Side-chain changes in a nanobody directed at a DUF4783 domain

A tyrosine, set among aliphatic side chains and a serine-rich stretch, marked the site examined on the target, a DUF4783 domain-containing protein from Cytophagales. The binder was a 123-residue nanobody (VHH). All structures and binding effects described here came from computation rather than measurement.

Target sequence: MFKIKHLFYGLVLFFAASNAIAQNGAALNNIQEAIKIGSSRELAKYLSNNVEINFDNESAIYSQNQAEFVLKEFFMKYPPRDFQVSHQGSSSKGQLRYAIGKYICEDTSFVVLIRMKNIDGEYIVINLTFNKE

Starting binder sequence: QVQLQESGGGLVQAGGSLRLSCAASERIFSTYNIGWFRQAPGREREFLAQIDWRDGDTYYAESVKDRTTISRDNAKNTVYLEMNNLNADDTGIYFCAAGRGFLLVFNEGNRYWGQGTQVTVSS

The predicted pose of the binder on its target:
């Protein structure tokens, strides 16, 4: 009984640490896949309720539900053929991370910036910027 | 007119450290984000780190963040890059850059570049 109890505490700590690490990698991978398939619904799962979205120097702050709608309109207008993250980085202040990728459509492409904030071990997208090339 | 001037390059032994300085004009230092790129022979310029002029927040490329520190001295209008545990892949020309966008690596058309300083890592 004692040995099972101590093993259980060890497993909990291990799962917590592993979950945090996996969530970091899984979050960006899932965000990248959501953009690649043009799914505003899947992408919205990672958005802040006060997310800033910038389309070619036209920026606004949206609720999560509003963001899903405007992203759906964007993905319908510019269906993605591919999306690949090429650069990642982080800030020491505020636990911010970013990823930069190329969004390829039939007739055009965009450079996309994804900015995320770590809130209690969860990465939440606070800004999406789409700059047409 | 020189807006950015790098110094501190040279020959460094593998496992050693580099410490580079970027002296900026007062206007650039107080109104532009400043950061560091490097270029190995035959490769594109690679973003390393930057510091935001407004709040001094720092950003690092994931590939080097473990061993890299960017900092500034407001009294000297100077930005510093320190990188530890160097290896041969760190050999290249290191450039100071300044731009107004959120991230130098994202916002194309960095407006100002220094001349660069050579860092060579030997075994």
């Amino acid at each position: 009984m004692f040995k099972i109890k101590h093993l259980f505490y060890g497993l909990v700590l291990f799962f917590a640490a592993s979950n945090a690490i996996a969530q970091n990698g899984a979050a960006l991978n899932n965000i990248q896949e959501a953009i690649k398939i043009g799914s505003s619904r899947e992408l919205a799962k990672y958005l802040s309720n006060n997310v800033e979205i910038n389309f070619d120097n036209e920026s606004a702050i949206y609720s999560q539900n509003q963001a899903e709608f405007v992203l759906k309109e964007f993905f319908m207008k510019y269906p993605p053929r591919d999306f690949q993250v090429s650069h990642q980085g982080s800030s020491s202040k505020g636990q911010l991370r970013y990823a930069i990728g190329k969004y390829i459509c039939e007739d055009t492409s965009f450079v996309v910036l994804i900015r995320m904030k770590n809130i209690d071990g969860e990465y939440i997208v606070i800004n999406l910027t789409f700059n047409k090339e | 007119q020189v807006q950015l001037q790098e110094s501190g390059g040279g020959l460094v032994q593998a496992g050693g450290s580099l410490r580079l300085s970027c002296a900026a004009s007062e206007r650039i230092f107080s109104t532009y984000n400043i950061g560091w790129f490097r270029q190995a022979p035959g490769r594109e310029r690679e973003f390393l780190a930057q510091i935001d002029w407004r709040d001094g927040d720092t950003y690092y490329a994931e590939s080097v963040k473990d061993r890299t520190t960017i900092s500034r001295d407001n009294a000297k209008n100077t930005v510093y890059l320190e990188m530890n545990n160097l290896n041969a892949d760190d050999t290249g020309i290191y450039f100071c850059a300044a731009g107004r966008g959120f991230l130098l690596v994202f916002n194309e058309g960095n407006r100002y570049w220094g001349q660069g300083t050579q860092v060579t890592v030997s075994s």

Residues were numbered sequentially along each chain, not by an antibody scheme. In the starting model, binder T58, Y60 and E62 formed backbone hydrogen bonds with target S92, S90 and Q88, respectively, while the binder's CDR3 loop lay against a largely nonpolar surface that included the tyrosine, target Y98. Each variant carried one change and was compared with the incumbent, the best design up to that point.

1. The binder was modified by F106I, in CDR3, and its predicted affinity fell sharply. The phenylalanine had rested against target I100, V111, V112, L113, T129 and N131, whereas the variant could not be placed on the target with confidence. Isoleucine is also hydrophobic, but its smaller, branched side chain presumably could not cover this patch as a flat ring did.

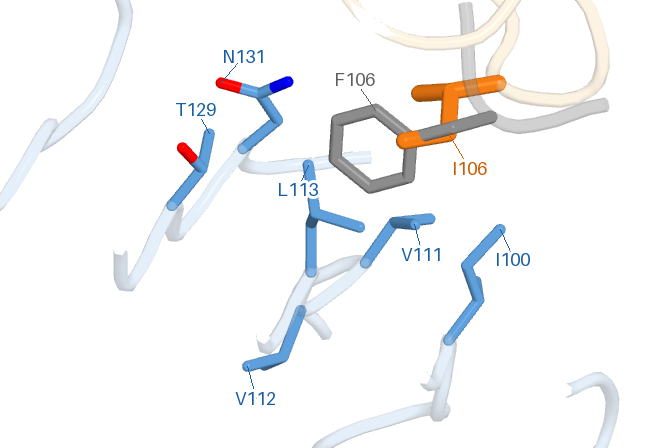
F106I is shown with target I100, V111, V112, L113, T129 and N131, with the old side chain in gray, the new one in orange and target residues in blue. Only one of the repeated predictions is pictured each time, with dashes for its possible hydrogen bonds; a bond that most other predictions lack is treated as absent in the text.

2. V105S, also in CDR3, was predicted to impair binding severely. The valine had lain against target H87, and with serine no reliable binding geometry emerged. Exchanging a branched hydrocarbon for a small polar group may have removed packing that steadied the loop.

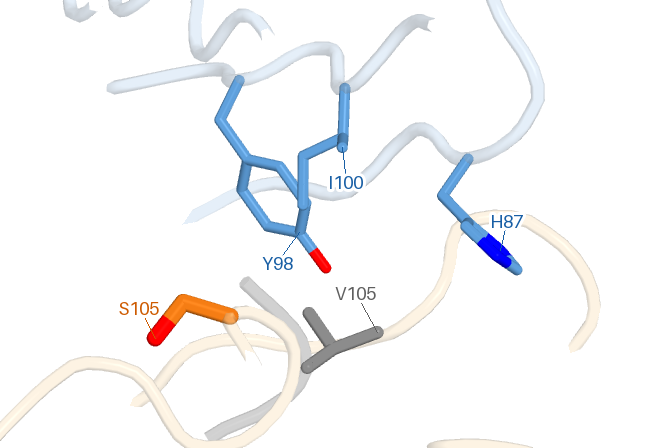
V105S, overlaid on the earlier design's pose, is shown with target H87, Y98 and I100.

3. Predicted affinity after V105F stood far below that of the incumbent. In place of the valine's contact with target H87, the model gave only an uncertain arrangement of the two proteins. Since both a smaller polar residue and a larger nonpolar one had fared poorly, size and shape appeared to matter here as well as hydrophobicity.

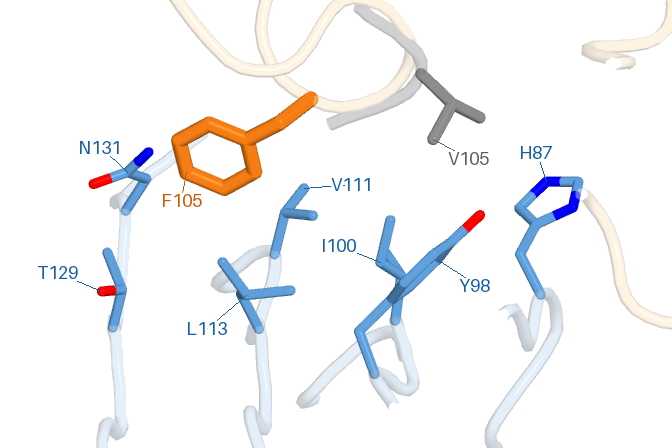
V105F, overlaid on the earlier design's pose, is shown with target H87, Y98, I100, V111, L113, T129 and N131.

4. Of the incumbent and the CDR3 variant L103T, the better predicted binder was the incumbent, by a wide margin. The leucine had packed against target Y98, but the variant had no well-defined position on the target. Threonine, being shorter and partly polar, was probably a poor partner for that aromatic ring.

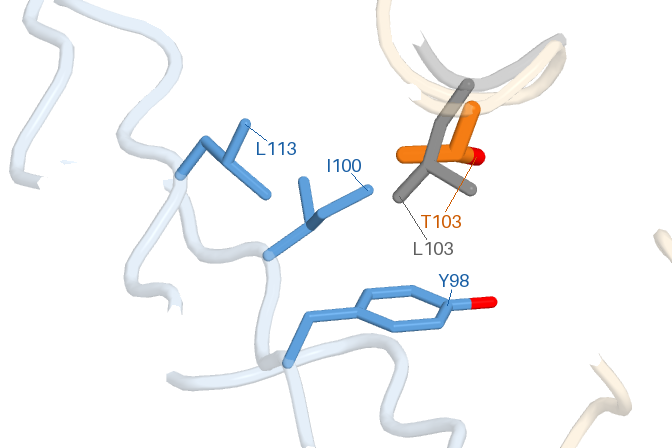
L103T is shown with target Y98, I100 and L113.

5. D57E, in CDR2, gave a predicted improvement on the incumbent. The aspartate had made no persistent contact, while the glutamate, with the same charge and an extra methylene, just reached target S91 and S92. Elsewhere, binder F47 came to rest on target H87, and binder E62 gained a hydrogen bond to target S90. The benefit may therefore have come from a small resettling of the interface more than from the glutamate's own faint contacts. D57E was carried forward.

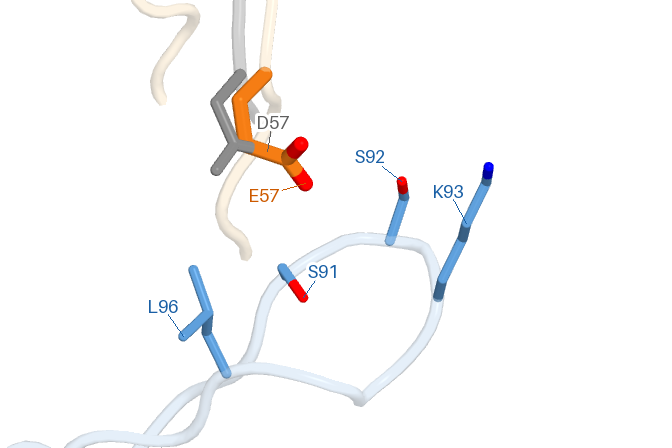
D57E is shown with target S91, S92, K93 and L96.

6. With the CDR2 change Y59H, the binder's predicted affinity dropped steeply. The tyrosine had packed against target S91, L96 and Y98, whereas histidine only grazed S90, S91 and Y98. Binder E62 and K65 both lost hydrogen bonds to target S90, and K65 also lost one to the backbone of target S91 and lay near the like charge of target R97. The smaller, more polar ring seemed to pack too loosely to support these neighbouring bonds.

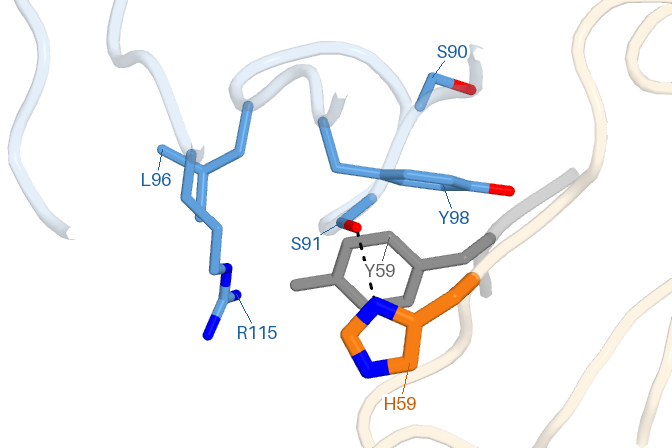
Y59H is shown with target S90, S91, L96, Y98 and R115.

7. F106I, now made in the design carrying D57E, was again predicted to weaken binding greatly. The ring's contacts with target I100, V111, V112, L113, T129 and N131 gave way to a complex that could not be modelled reliably. The gain in CDR2 had apparently not reduced the dependence on this phenylalanine.

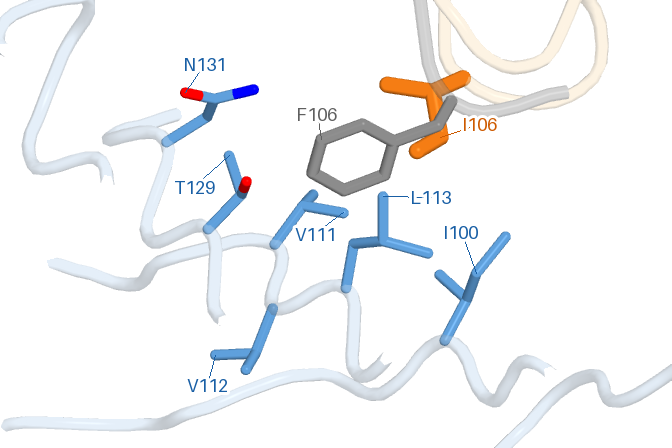
F106I is shown in the D57E background with target I100, V111, V112, L113, T129 and N131.

8. Predicted affinity after F102V, in CDR3, stood about level with that of the incumbent. The phenylalanine had lain against target R115, which valine scarcely reached. Meanwhile, binder L103 gained contact with target L113, and binder V105 with target Y98. Either the ring had contributed little or this repacking made up for it. The incumbent was retained.

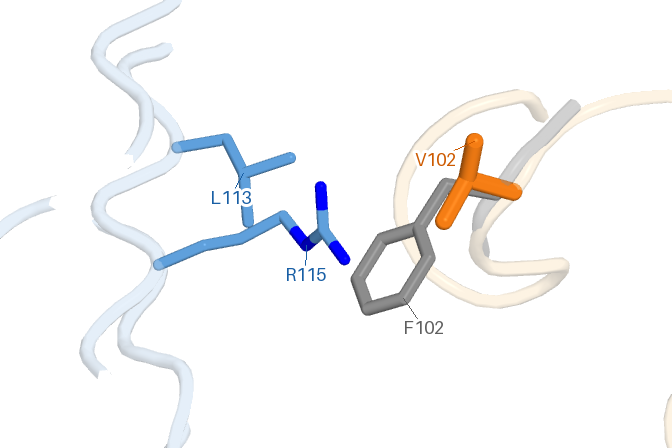
F102V is shown with target L113 and R115.

9. Between the incumbent and the F102G variant, neither was clearly the better predicted binder. Glycine kept no lasting contact with target R115 or any other target residue, and binder V105 again settled against target Y98. Tolerance of the loss of the whole side chain suggested that position 102 was peripheral. The incumbent kept its phenylalanine.

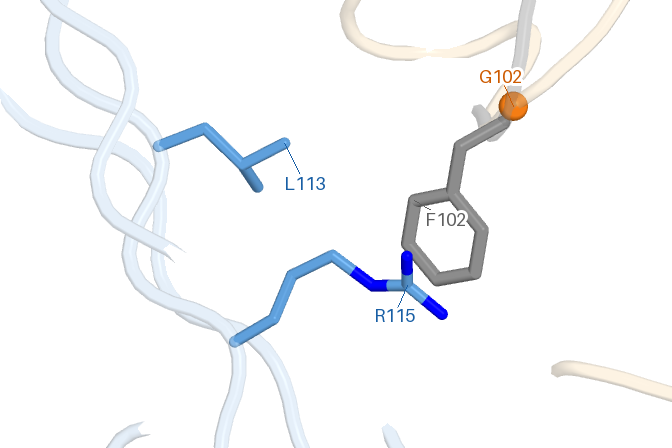
F102G is shown with target L113 and R115.

10. Y59D produced a large predicted regression from the incumbent. The tyrosine had covered target S91, L96 and Y98, but with aspartate the binder's placement became uncertain. A short, charged side chain offers little packing surface and is costly to remove from water, which probably made it ill suited to this partly nonpolar spot.

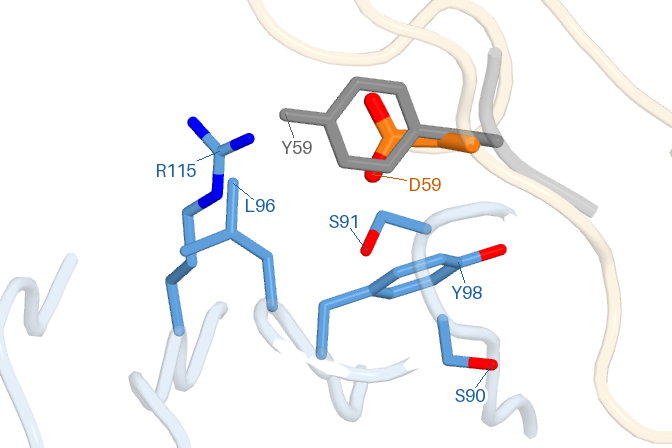
Y59D is shown with target S90, S91, L96, Y98 and R115.

11. When L103F was introduced, predicted affinity declined markedly. The leucine had sat against target Y98, and the variant yielded no dependable model of the complex, even though two aromatic rings can stack favorably. Taken with L103T, this suggested a space that suited the length and shape of leucine better than either a short polar group or a bulky, rigid ring.

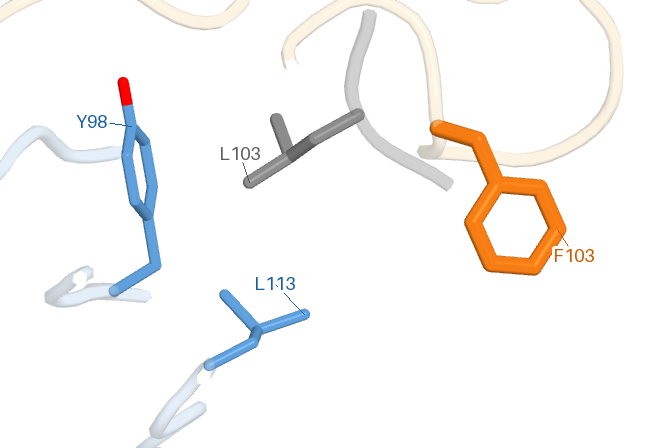
L103F, overlaid on the earlier design's pose, is shown with target Y98 and L113.

12. V105P was expected to impair binding substantially. In the incumbent the valine touched target H87 and I100, whereas the proline variant adopted no convincing bound orientation. Proline is similar in size, but it restricts the backbone and lacks an amide hydrogen, so it may have distorted the loop next to binder F106. The serine and phenylalanine results were likewise consistent with a need for a precise local fit.

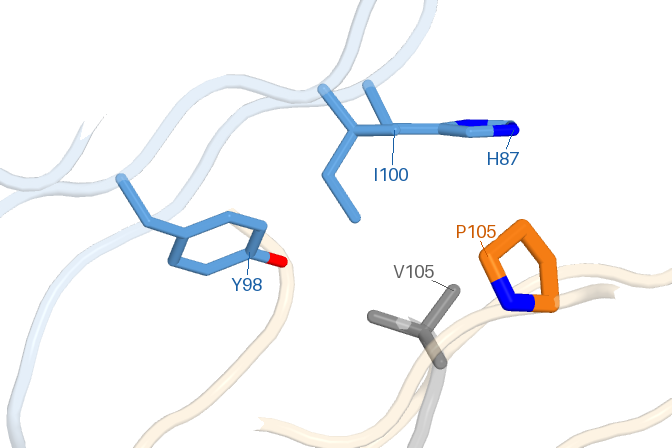
V105P is shown with target H87, Y98 and I100.

13. Predicted affinity after T58A, in CDR2, stood above that of the incumbent. The threonine had bonded to target S92 through both its backbone and its side chain, and alanine preserved only the backbone hydrogen bond. Binder Y59 also lost contact with target Y98. These losses did not explain the gain, although they indicated that the hydroxyl was dispensable. T58A was carried forward with D57E.

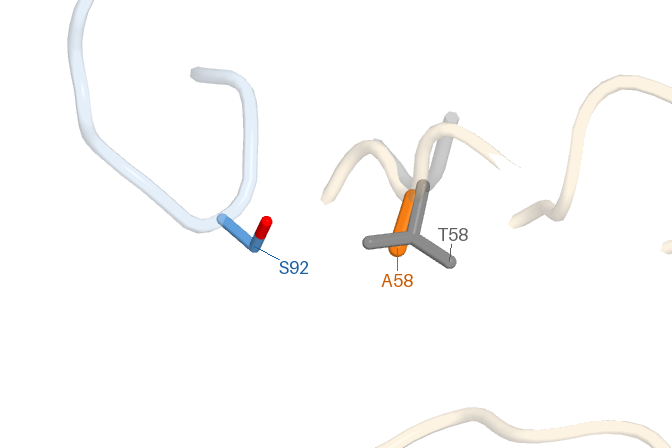
T58A is shown with target S92.

14. Of the incumbent and the Y59Q variant, the incumbent was by far the better predicted binder. The tyrosine had contacted target S91 and L96, while glutamine retained only S91, and the backbone hydrogen bond between binder A58 and target S92 disappeared. As with histidine and aspartate, a more polar side chain seemed unable to supply the packing that held this segment in place.

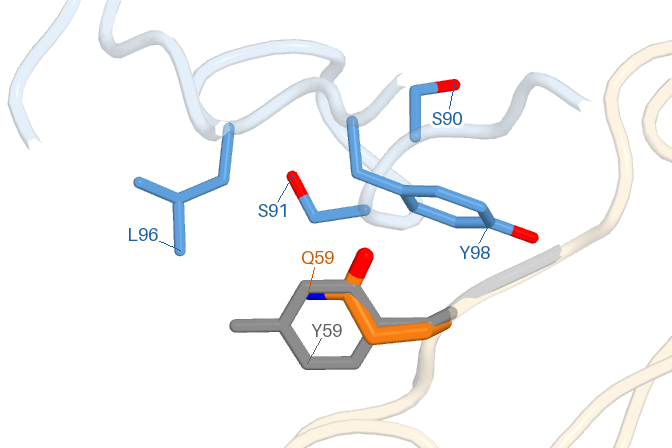
Y59Q is shown with target S90, S91, L96 and Y98.

15. A58Q brought essentially no predicted difference from the incumbent. Glutamine maintained the backbone hydrogen bond with target S92 and added packing against the same serine, without evident benefit. Position 58 thus appeared to act mainly through its backbone, and alanine was retained.

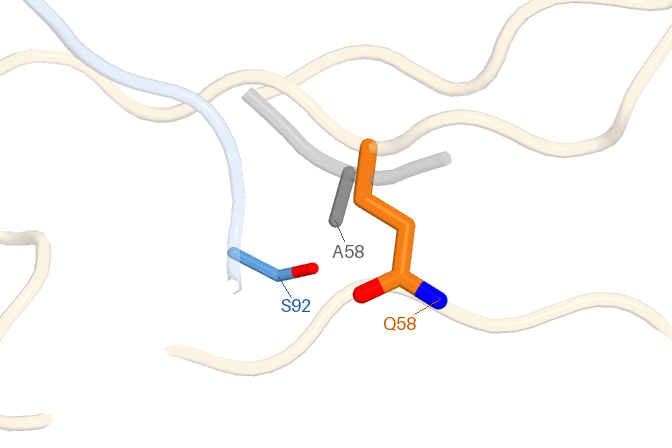
A58Q is shown with target S92.

16. The binder was modified by Y59M, and its predicted affinity rose. Where tyrosine had contacted target S91 and L96, methionine lay along S90, S91 and Y98, although binder F106 lost its contact with target V112. Methionine resembles glutamine in length but is nonpolar, and it is more flexible than tyrosine. Alongside the histidine, aspartate and glutamine results, this suggested that the position needed substantial nonpolar surface but not necessarily a ring. Y59M was kept.

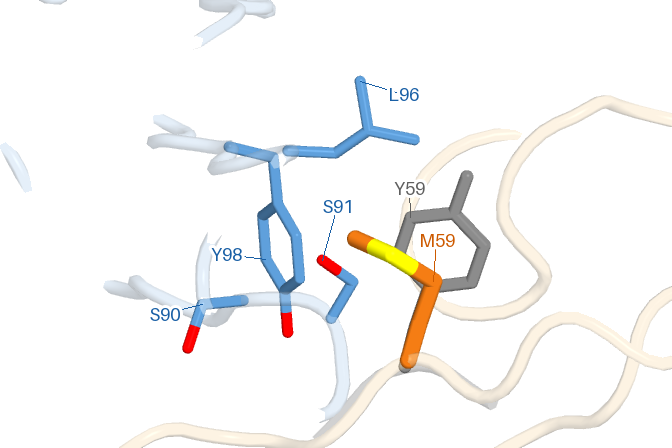
Y59M is shown with target S90, S91, L96 and Y98.

The best design overall combined D57E, T58A and Y59M, all in CDR2. It was predicted to bind far better than the starting nanobody, and its interface was modelled with confidence.

Final binder sequence: QVQLQESGGGLVQAGGSLRLSCAASERIFSTYNIGWFRQAPGREREFLAQIDWRDGEAMYAESVKDRTTISRDNAKNTVYLEMNNLNADDTGIYFCAAGRGFLLVFNEGNRYWGQGTQVTVSS

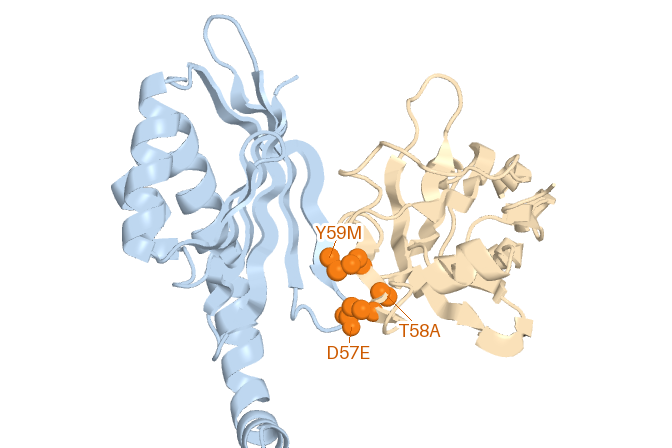
The whole final complex is shown with the target in pale blue, the binder in pale orange and the side chains that differ from the start as orange spheres.

The predictions favored a binder that engaged two parts of this target. The first was the stretch from target Q88 to S92, held by backbone hydrogen bonds from binder A58, Y60 and E62. In the final model, binder E62 and K65 added hydrogen bonds to target S90, K65 bonded to the backbone of target S91, and E62 formed a salt bridge with target R97, although these framework residues were never varied. Within CDR2, glutamate was preferred to aspartate at 57, alanine or glutamine served at 58, and a long, flexible, nonpolar methionine did best at 59, against target S90, S91 and Y98.

The second was the largely nonpolar surface under CDR3. There the predictions favored an aromatic ring at binder 106, over target I100, V111, L113, T129 and N131, and leucine at 103, against target Y98. Valine was preferred at 105, perhaps for loop shape, since it had no notable target contact in the final model, while 102 tolerated much smaller residues. The choices to avoid, on these predictions, were histidine, aspartate or glutamine at 59, threonine or phenylalanine at 103, serine, phenylalanine or proline at 105, and isoleucine at 106.